# Mutating a nanobody against an FHA domain-containing protein

The target is an FHA domain-containing protein from Pseudomonadota: MGKIVHMVDGAYTREYQLNEGVFKIGRNVDNNVQLDDDSVSGYNTEISVKPSQYMEGLHDFWLKDLQSTNGTKVNGKRTKKCMLKHDDVVKVGMHEFKFIDEHQVARTRTRILINE

The starting nanobody, numbered sequentially rather than by an antibody scheme: DVQLVESGGGLVQAGGSLRLSCAASGFTSDDDSMYWGRQAPGKGREWVSGIIGDSGSTAYASSVKGRFTISRDNAKNTLYLQMNNLKPEDTALYYCVKVPFRKLGPNRWRLTRTYWGQGTQVTVSS

This is the structural model for those sequences.
Amino acid sequence: MGKIVHMVDGAYTREYQLNEGVFKIGRNVDNNVQLDDDSVSGYNTEISVKPSQYMEGLHDFWLKDLQSTNGTKVNGKRTKKCMLKHDDVVKVGMHEFKFIDEHQVARTRTRILINE
Amino acid sequence: DVQLVESGGGLVQAGGSLRLSCAASGFTSDDDSMYWGRQAPGKGREWVSGIIGDSGSTAYASSVKGRFTISRDNAKNTLYLQMNNLKPEDTALYYCVKVPFRKLGPNRWRLTRTYWGQGTQVTVSS
Repeated sequence: MGKIVHMVDGAYTREYQLNEGVFKIGRNVDNNVQLDDDSVSGYNTEISVKPSQYMEGLHDFWLKDLQSTNGTKVNGKRTKKCMLKHDDVVKVGMHEFKFIDEHQVARTRTRILINE
Repeated sequence: DVQLVESGGGLVQAGGSLRLSCAASGFTSDDDSMYWGRQAPGKGREWVSGIIGDSGSTAYASSVKGRFTISRDNAKNTLYLQMNNLKPEDTALYYCVKVPFRKLGPNRWRLTRTYWGQGTQVTVSS
């Protein structure tokens, strides 16, 4: 599974789980994260979570800008669509969201236990 | 409207301790996240420590981890920062920030606006 960590002015403020399906960020009330920020479009950014074709039990996390007025940045670059990688930072208006791939963390812990 | 008032700053010798308080007034919720930041003279703002609203999880900047402890008393609407083993580089204006979250439903949240206190000065002499 994966999560995003919501950062406001560099401060970690909340975490959101990314379950299978669609996670939306925007100004409209029916987004998963509704931002009261005039620089954010009604439907600004979407993260689609789908099972991986190549690794059973893992998921792919696809970010897409929803043709927003001010765009979506990933690691400082305007991005229309990309697959998220662990530690990627998504910026929507003045808000930043750090993507955490929990399967990568779990695989690291499993290797540590095996080597002991 | 929400108001944040910091207190507990002052002048202290290196190695000493201070406890900062941030009293919140107005509408508050246990889902709100709060954090401490600081700004040293001639430098940008630095996040120090925070509490995530619904989980109560705490986090610390690497520069203060093990020396500072954040806590919150929801009944008093007050955020605290216990600062131990203070160093001259901890000298800064310390301010609290409140980030209101409203739960709209399962896996749905609204962030309205952030609120900032005016800050309390901490000066650590060698």

All structures and binding effects here are predictions from modelled interfaces, not measurements.

1. Ile52Val/Leu111Pro. In the binder, CDR2 Ile52 rests on target Thr13, while CDR3 Leu111 touches target Leu35 and His95 and pairs its backbone with Gln34 and Asp36. The predicted verdict is that binding worsens. Val52 only grazes the target, and Pro111 meets target His6, Val33 and Leu35 but loses the backbone pairing. Proline has no amide hydrogen to donate, making it the likelier culprit.

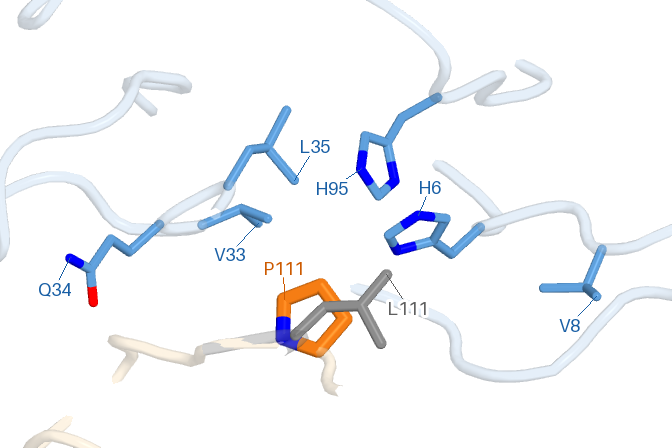
Leu111Pro near target His6, Gln34, Leu35 and His95, with the old side chain gray, the new one orange and target residues blue. The close-ups each come from a single predicted structure, whose polar contacts are dashed; a bond that most other predictions lack is treated as absent in the text.

2. Gly53Met/Leu111Ile. CDR2 Gly53 just brushes target Thr13, and Leu111 lies against target Leu35 and His95. Relative to the working design, the modelled association weakens. Met53 finds no lasting partner, while Ile111 keeps the backbone pairing and reaches target His6, Tyr16, Val33, Leu35 and Phe97. Binder Phe101 and Trp109 lose contact with target Thr13 and Arg14, respectively, so the new packing may come at its neighbours' expense.

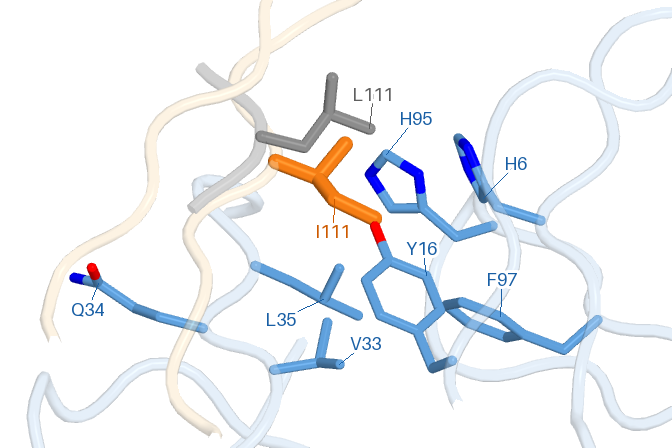
Leu111Ile among target His6, Tyr16, Val33, Leu35 and Phe97.

3. Phe101Glu/Arg108Leu. In CDR3, Phe101 covers target Thr13 and Arg14, and Arg108 leans on target Asn32 while hydrogen-bonding to the Val29 backbone. The mutant is predicted to be a worse binder. Glu101 forms a salt bridge with target Arg14 and hydrogen bonds with His6, Thr13 and Tyr16, but Leu108 merely skims the target's Asp30–Asn32 loop. The new bonds may not repay the cost of burying a carboxylate, or leucine may suit that polar loop poorly.

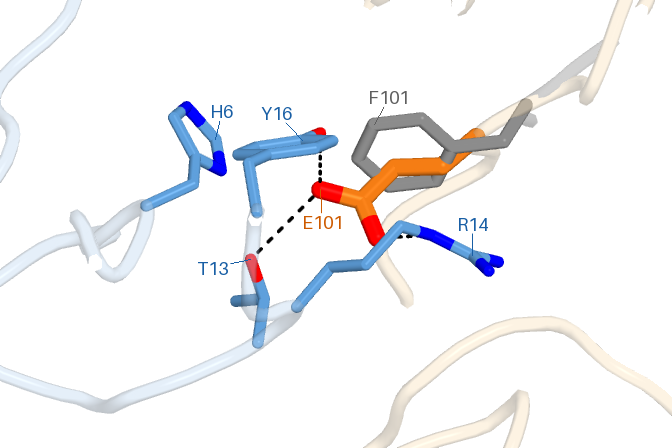
Phe101Glu with target His6, Thr13, Arg14 and Tyr16.

4. Tyr35Arg/Trp109Leu. CDR1 Tyr35 sits against target Ala11. CDR3 Trp109 lies on target Arg14 and Tyr16, its backbone bonded to Asn32 and Gln34. The pair appears strongly detrimental to predicted binding. No reliable pose emerges, so the contacts offer no explanation. Arginine could be awkward beside a nonpolar alanine, and leucine offers target Arg14 neither an aromatic face nor an opposite charge.

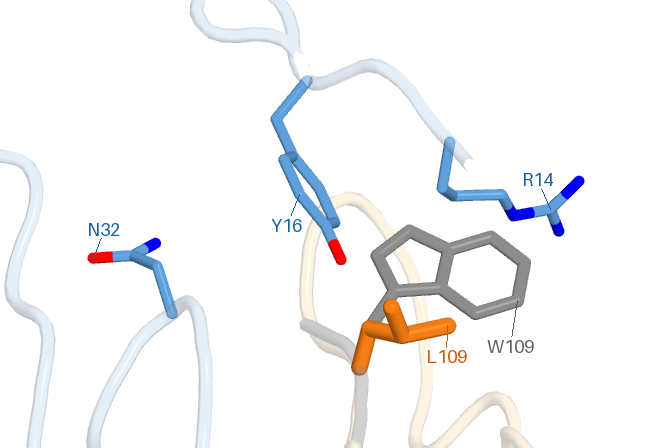
Trp109Leu with target Arg14, Tyr16 and Asn32.

5. Arg108Thr/Leu111Asn. Binder Arg108 engages target Val29 and Asn32, and the Leu111 side chain meets target Leu35 and His95. Set against the working design, the mutant's computed affinity comes out behind. Thr108 keeps Asn32 but loses the bond to Val29. Asn111 preserves the backbone pairing and touches target His6, yet gives up Leu35 and His95. A polar amide probably suits this largely hydrophobic patch less well than leucine.

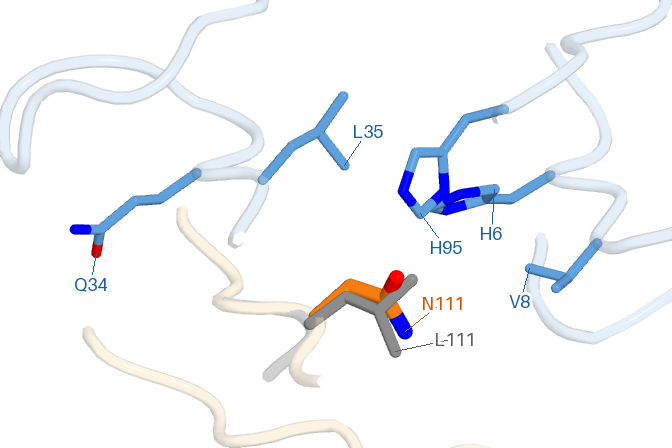
Leu111Asn near target His6, Val8, Leu35 and His95.

6. Asp31Asn/Gly53Gln. CDR1 Asp31 makes a backbone hydrogen bond with target Arg14, and Gly53 lies at the fringe of target Thr13. The predicted outcome is essentially unchanged affinity. Asn31 keeps the bond, Gln53 hardly reaches the target, and binder Ile52 shifts from target Thr13 to Arg14 and Glu15. A bond made through the backbone plausibly cares little about this side-chain swap. The starting sequence remains the working design.

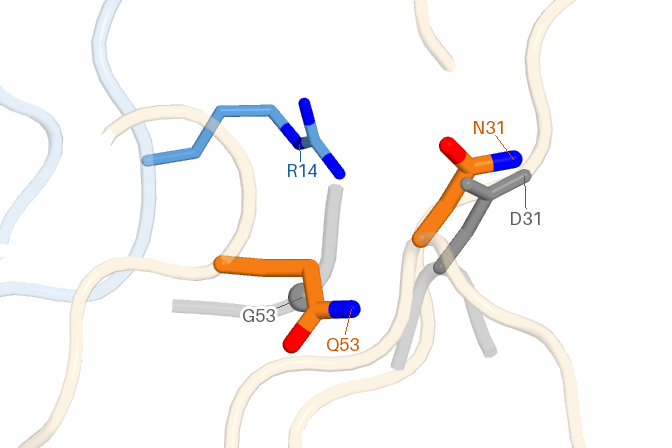
Asp31Asn and Gly53Gln beside target Arg14.

7. Tyr35Val/Trp109Asp. Binder Tyr35 contacts target Ala11, and the Trp109 ring lies against target Arg14 and Tyr16. The verdict on predicted binding is a large improvement, and this mutant becomes the working design. Val35 still touches Ala11. Asp109 retains the backbone pairing and the packing on Tyr16, and adds a salt bridge to Arg14 and a hydrogen bond to Tyr16. Binder Tyr95 also gains a hydrogen bond to target Asp9, although binder Asp31 loses its bond to Arg14. Matching the arginine's charge is an attractive explanation, but the smaller residue at 35 may also help the surfaces settle together.

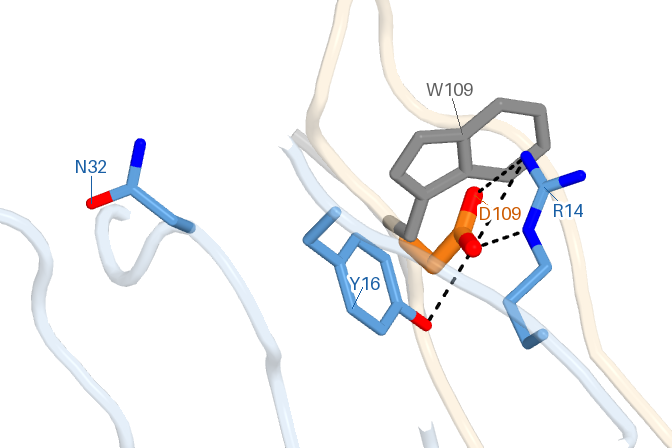
Trp109Asp with target Arg14, Tyr16 and Asn32.

8. Arg113Thr/Thr114Leu. Late in CDR3, Arg113 and Thr114 make only glancing contact with target Asp36 and His95, respectively. Relative to the working design, the modelled association is about the same. Thr113 stays peripheral. Leu114 now rests on target Val8 and His95, while binder Leu111 loses His95, so one contact may simply be replacing another.

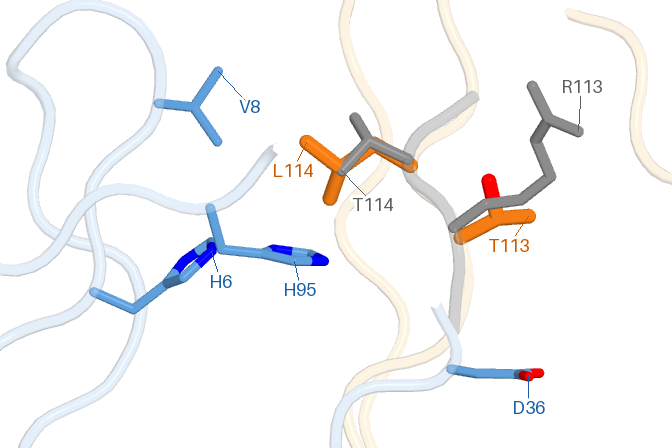
Arg113Thr and Thr114Leu near target His6, Val8, Asp36 and His95.

9. Val35Leu/Asn107Tyr. Binder Val35 touches target Ala11, and CDR3 Asn107 lies along target Tyr16 and Gln17, hydrogen-bonding to the Gln17 backbone. The prediction is a much worse binder. Leu35 leaves Ala11 for Ile112 near the target's C terminus, and Tyr107 trades its predecessor's contacts for a backbone bond to target Asn32. Both side chains have grown, and perhaps neither fits where the smaller one did.

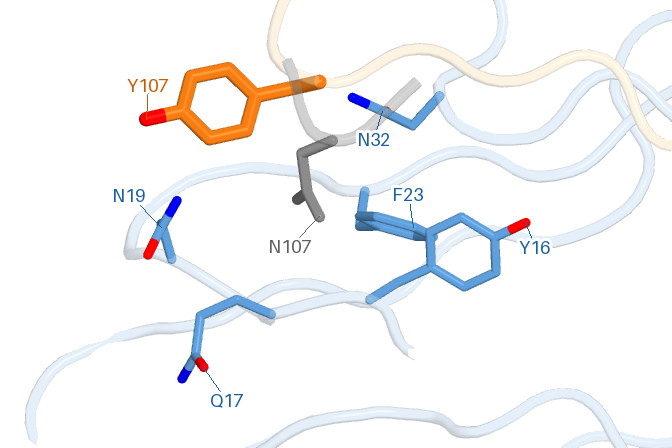
Asn107Tyr near target Tyr16, Gln17, Phe23 and Asn32.

10. Leu104Tyr/Arg108Trp. CDR3 Leu104 lightly brushes target Val29 and Gln34, while Arg108 holds the Val29 backbone and rests on Asn32. These mutations appear highly detrimental to modelled binding. The complex cannot be placed with confidence, leaving the cause open. Bulky aromatics might crowd the target loop or reshape CDR3.

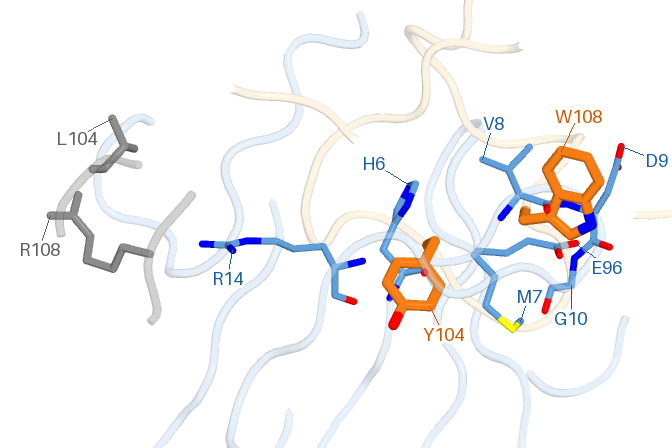
Leu104Tyr and Arg108Trp, overlaid on the earlier design's pose, with target His6 through Gly10, Arg14 and Glu96.

11. Ile52Val/Arg108Lys. Binder Ile52 contacts target Thr13, and Arg108 contacts target Val29 and Asn32. The mutant's predicted affinity comes out roughly even with the working design. Val52 now touches target Leu113, and Lys108 keeps Asn32 without the bond to Val29. That bond therefore seems dispensable, at least with a long, positive side chain in place. The tolerance of Val52 here also supports blaming proline in the first mutant.

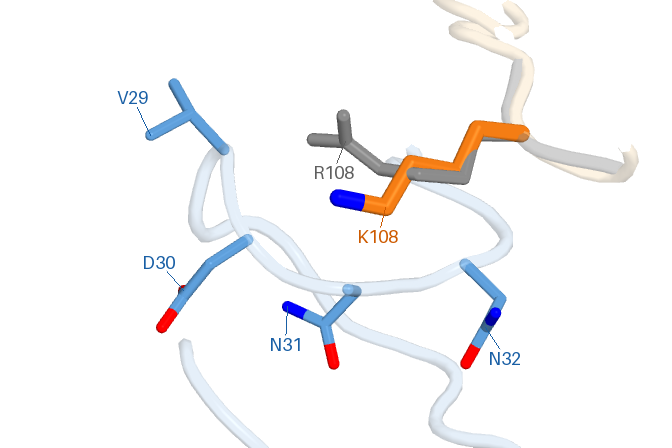
Arg108Lys beside the target loop from Val29 to Asn32.

12. Phe101Leu/Arg110Leu. Binder Phe101 lies on target Arg14, and CDR3 Arg110 rests on target Gln34 while forming a salt bridge with Asp36. The predicted outcome is a large loss of affinity. The leucines keep the packing on Arg14 and Gln34, but the salt bridge disappears, and binder Val35 and Asn107 release target Ala11 and Gln17. The missing charge pair is a likely cause, though losing an aromatic ring beside Arg14 could matter too.

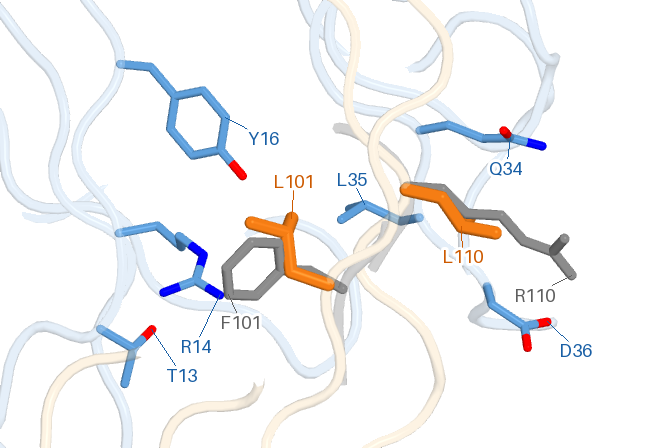
Phe101Leu and Arg110Leu with target Thr13, Arg14, Gln34 and Asp36.

13. Ser33Ala/Asp54Gly. CDR1 Ser33 touches target Thr13 and hydrogen-bonds to its backbone, while CDR2 Asp54 forms a salt bridge with target Arg14. The computed verdict is improved binding, and the mutant becomes the working design. Ala33 still touches Thr13, and Gly54 scarcely meets Arg14. Although the old polar bonds are gone, binder Gly53 now pairs backbone to backbone with Thr13 and makes a backbone hydrogen bond to Arg14. Trimming the side chains probably lets CDR2 settle against the target strand, while binder Asp109 still balances the arginine.

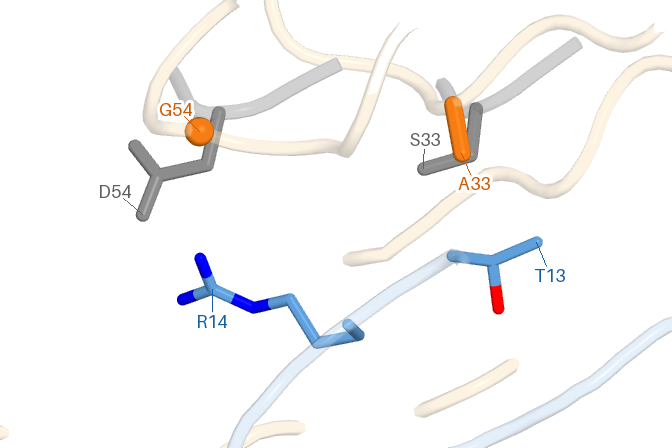
Ser33Ala and Asp54Gly beside target Thr13 and Arg14.

14. Val99Ile/Asn107Gln. CDR3 Val99 sits just short of packing against target His6, Val8 and Thr13, and Asn107 bonds to the target's Gln17 backbone. Relative to the working design, the predicted association weakens. Ile99 does reach Val8 and Thr13, but Gln107 swaps Gln17 for a backbone bond to Asn32, as tyrosine did. Binder Arg108 and Leu111 also lose their packing on target Asn32 and Val33. Asparagine's shorter reach may be what suits this site.

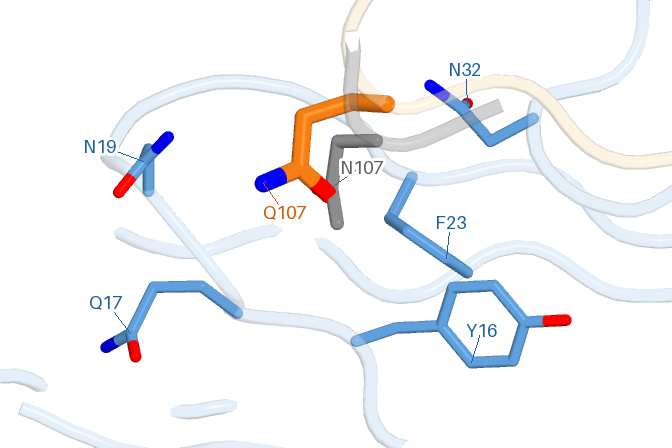
Asn107Gln near target Tyr16, Gln17, Phe23 and Asn32.

15. Gly53Glu/Leu111Arg. Binder Gly53 bonds through its backbone to target Thr13 and Arg14. Leu111 nestles among target His6, Val33 and Leu35 and pairs with the Gln34 and Asp36 backbone. The mutant is predicted to be a far worse binder. The modelling yields no trustworthy arrangement, so any reason is conjecture. Arginine would push a charge into a hydrophobic patch, and glutamate might hinder the close approach of CDR2.

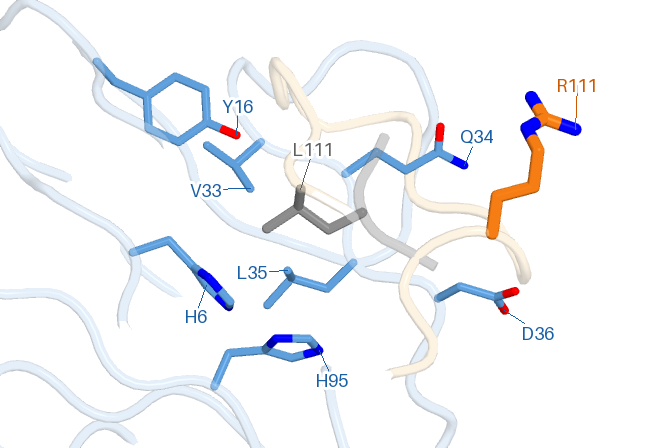
Leu111Arg, overlaid on the earlier design's pose, among target His6, Tyr16, Val33, Leu35 and His95.

16. Ala33Thr/Val97Leu. Binder Ala33 touches target Thr13, and Val97, at the base of CDR3, touches target Val8. The pair appears detrimental to predicted binding. Leu97 keeps Val8, and Thr33 restores the hydrogen bond that serine made to the Thr13 backbone, but binder Gly53 loses its own pairing with Thr13. A hydroxyl at 33 may compete with CDR2 for that backbone, although a cost from Leu97 cannot be excluded.

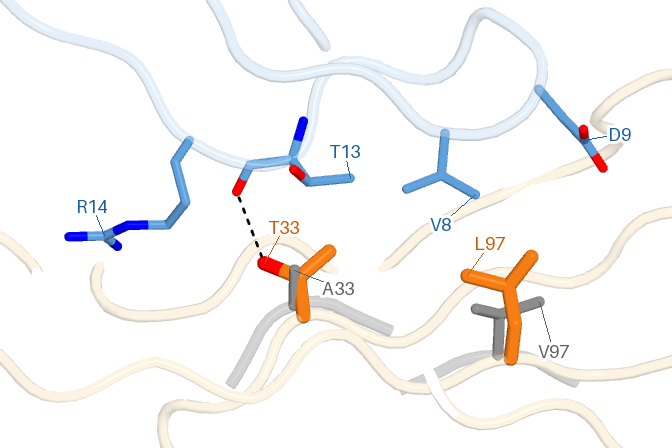
Ala33Thr and Val97Leu with target Val8, Asp9, Thr13 and Arg14.

The best design is mutant 13, carrying Ser33Ala/Tyr35Val/Asp54Gly/Trp109Asp. Its interface is modelled with confidence, and it is predicted to bind far better than the start: DVQLVESGGGLVQAGGSLRLSCAASGFTSDDDAMVWGRQAPGKGREWVSGIIGGSGSTAYASSVKGRFTISRDNAKNTLYLQMNNLKPEDTALYYCVKVPFRKLGPNRDRLTRTYWGQGTQVTVSS

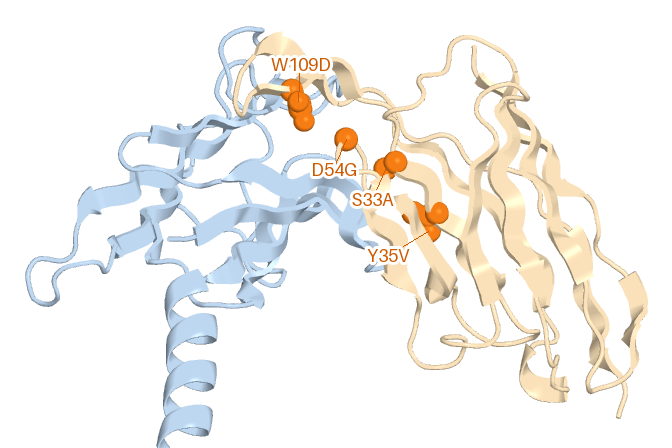
The final complex, with the target pale blue, the binder pale orange and side chains that differ from the start as orange spheres.

Because the mutations came in pairs, preferences at single positions are inferences. The predictions favor a CDR3 whose backbone, at binder positions 109 and 111, pairs with target Asn32, Gln34 and Asp36. Along that stretch they favor Asp109 facing target Arg14 and Tyr16, Arg110 facing Asp36, and Leu111 against His6, Val33 and Leu35. Nearby, they favor aromatic Phe101 on target Arg14, compact Asn107 at the Gln17 backbone, and arginine or lysine at 108 against Asn32.

Along target Ala11 to Arg14, small binder residues fare best: Ala33, Val35 and glycines at 53 and 54, which seem to let the CDR2 backbone bond directly. Binder Val97 and the framework complete the surface, with Arg45 and Tyr95 bonding to target Asp9, Trp47 on Gly10 and Ala11, and Trp116 on Val8 and Asp9. Binder positions 31, 113 and 114 look tolerant of the changes tried.

The predictions argue against proline or polar side chains at 111, longer residues at 107, leucine or arginine at 35, aromatics at 104 and 108 together, and removing the charge at 110. They also discourage adding side-chain contacts that displace a backbone hydrogen bond.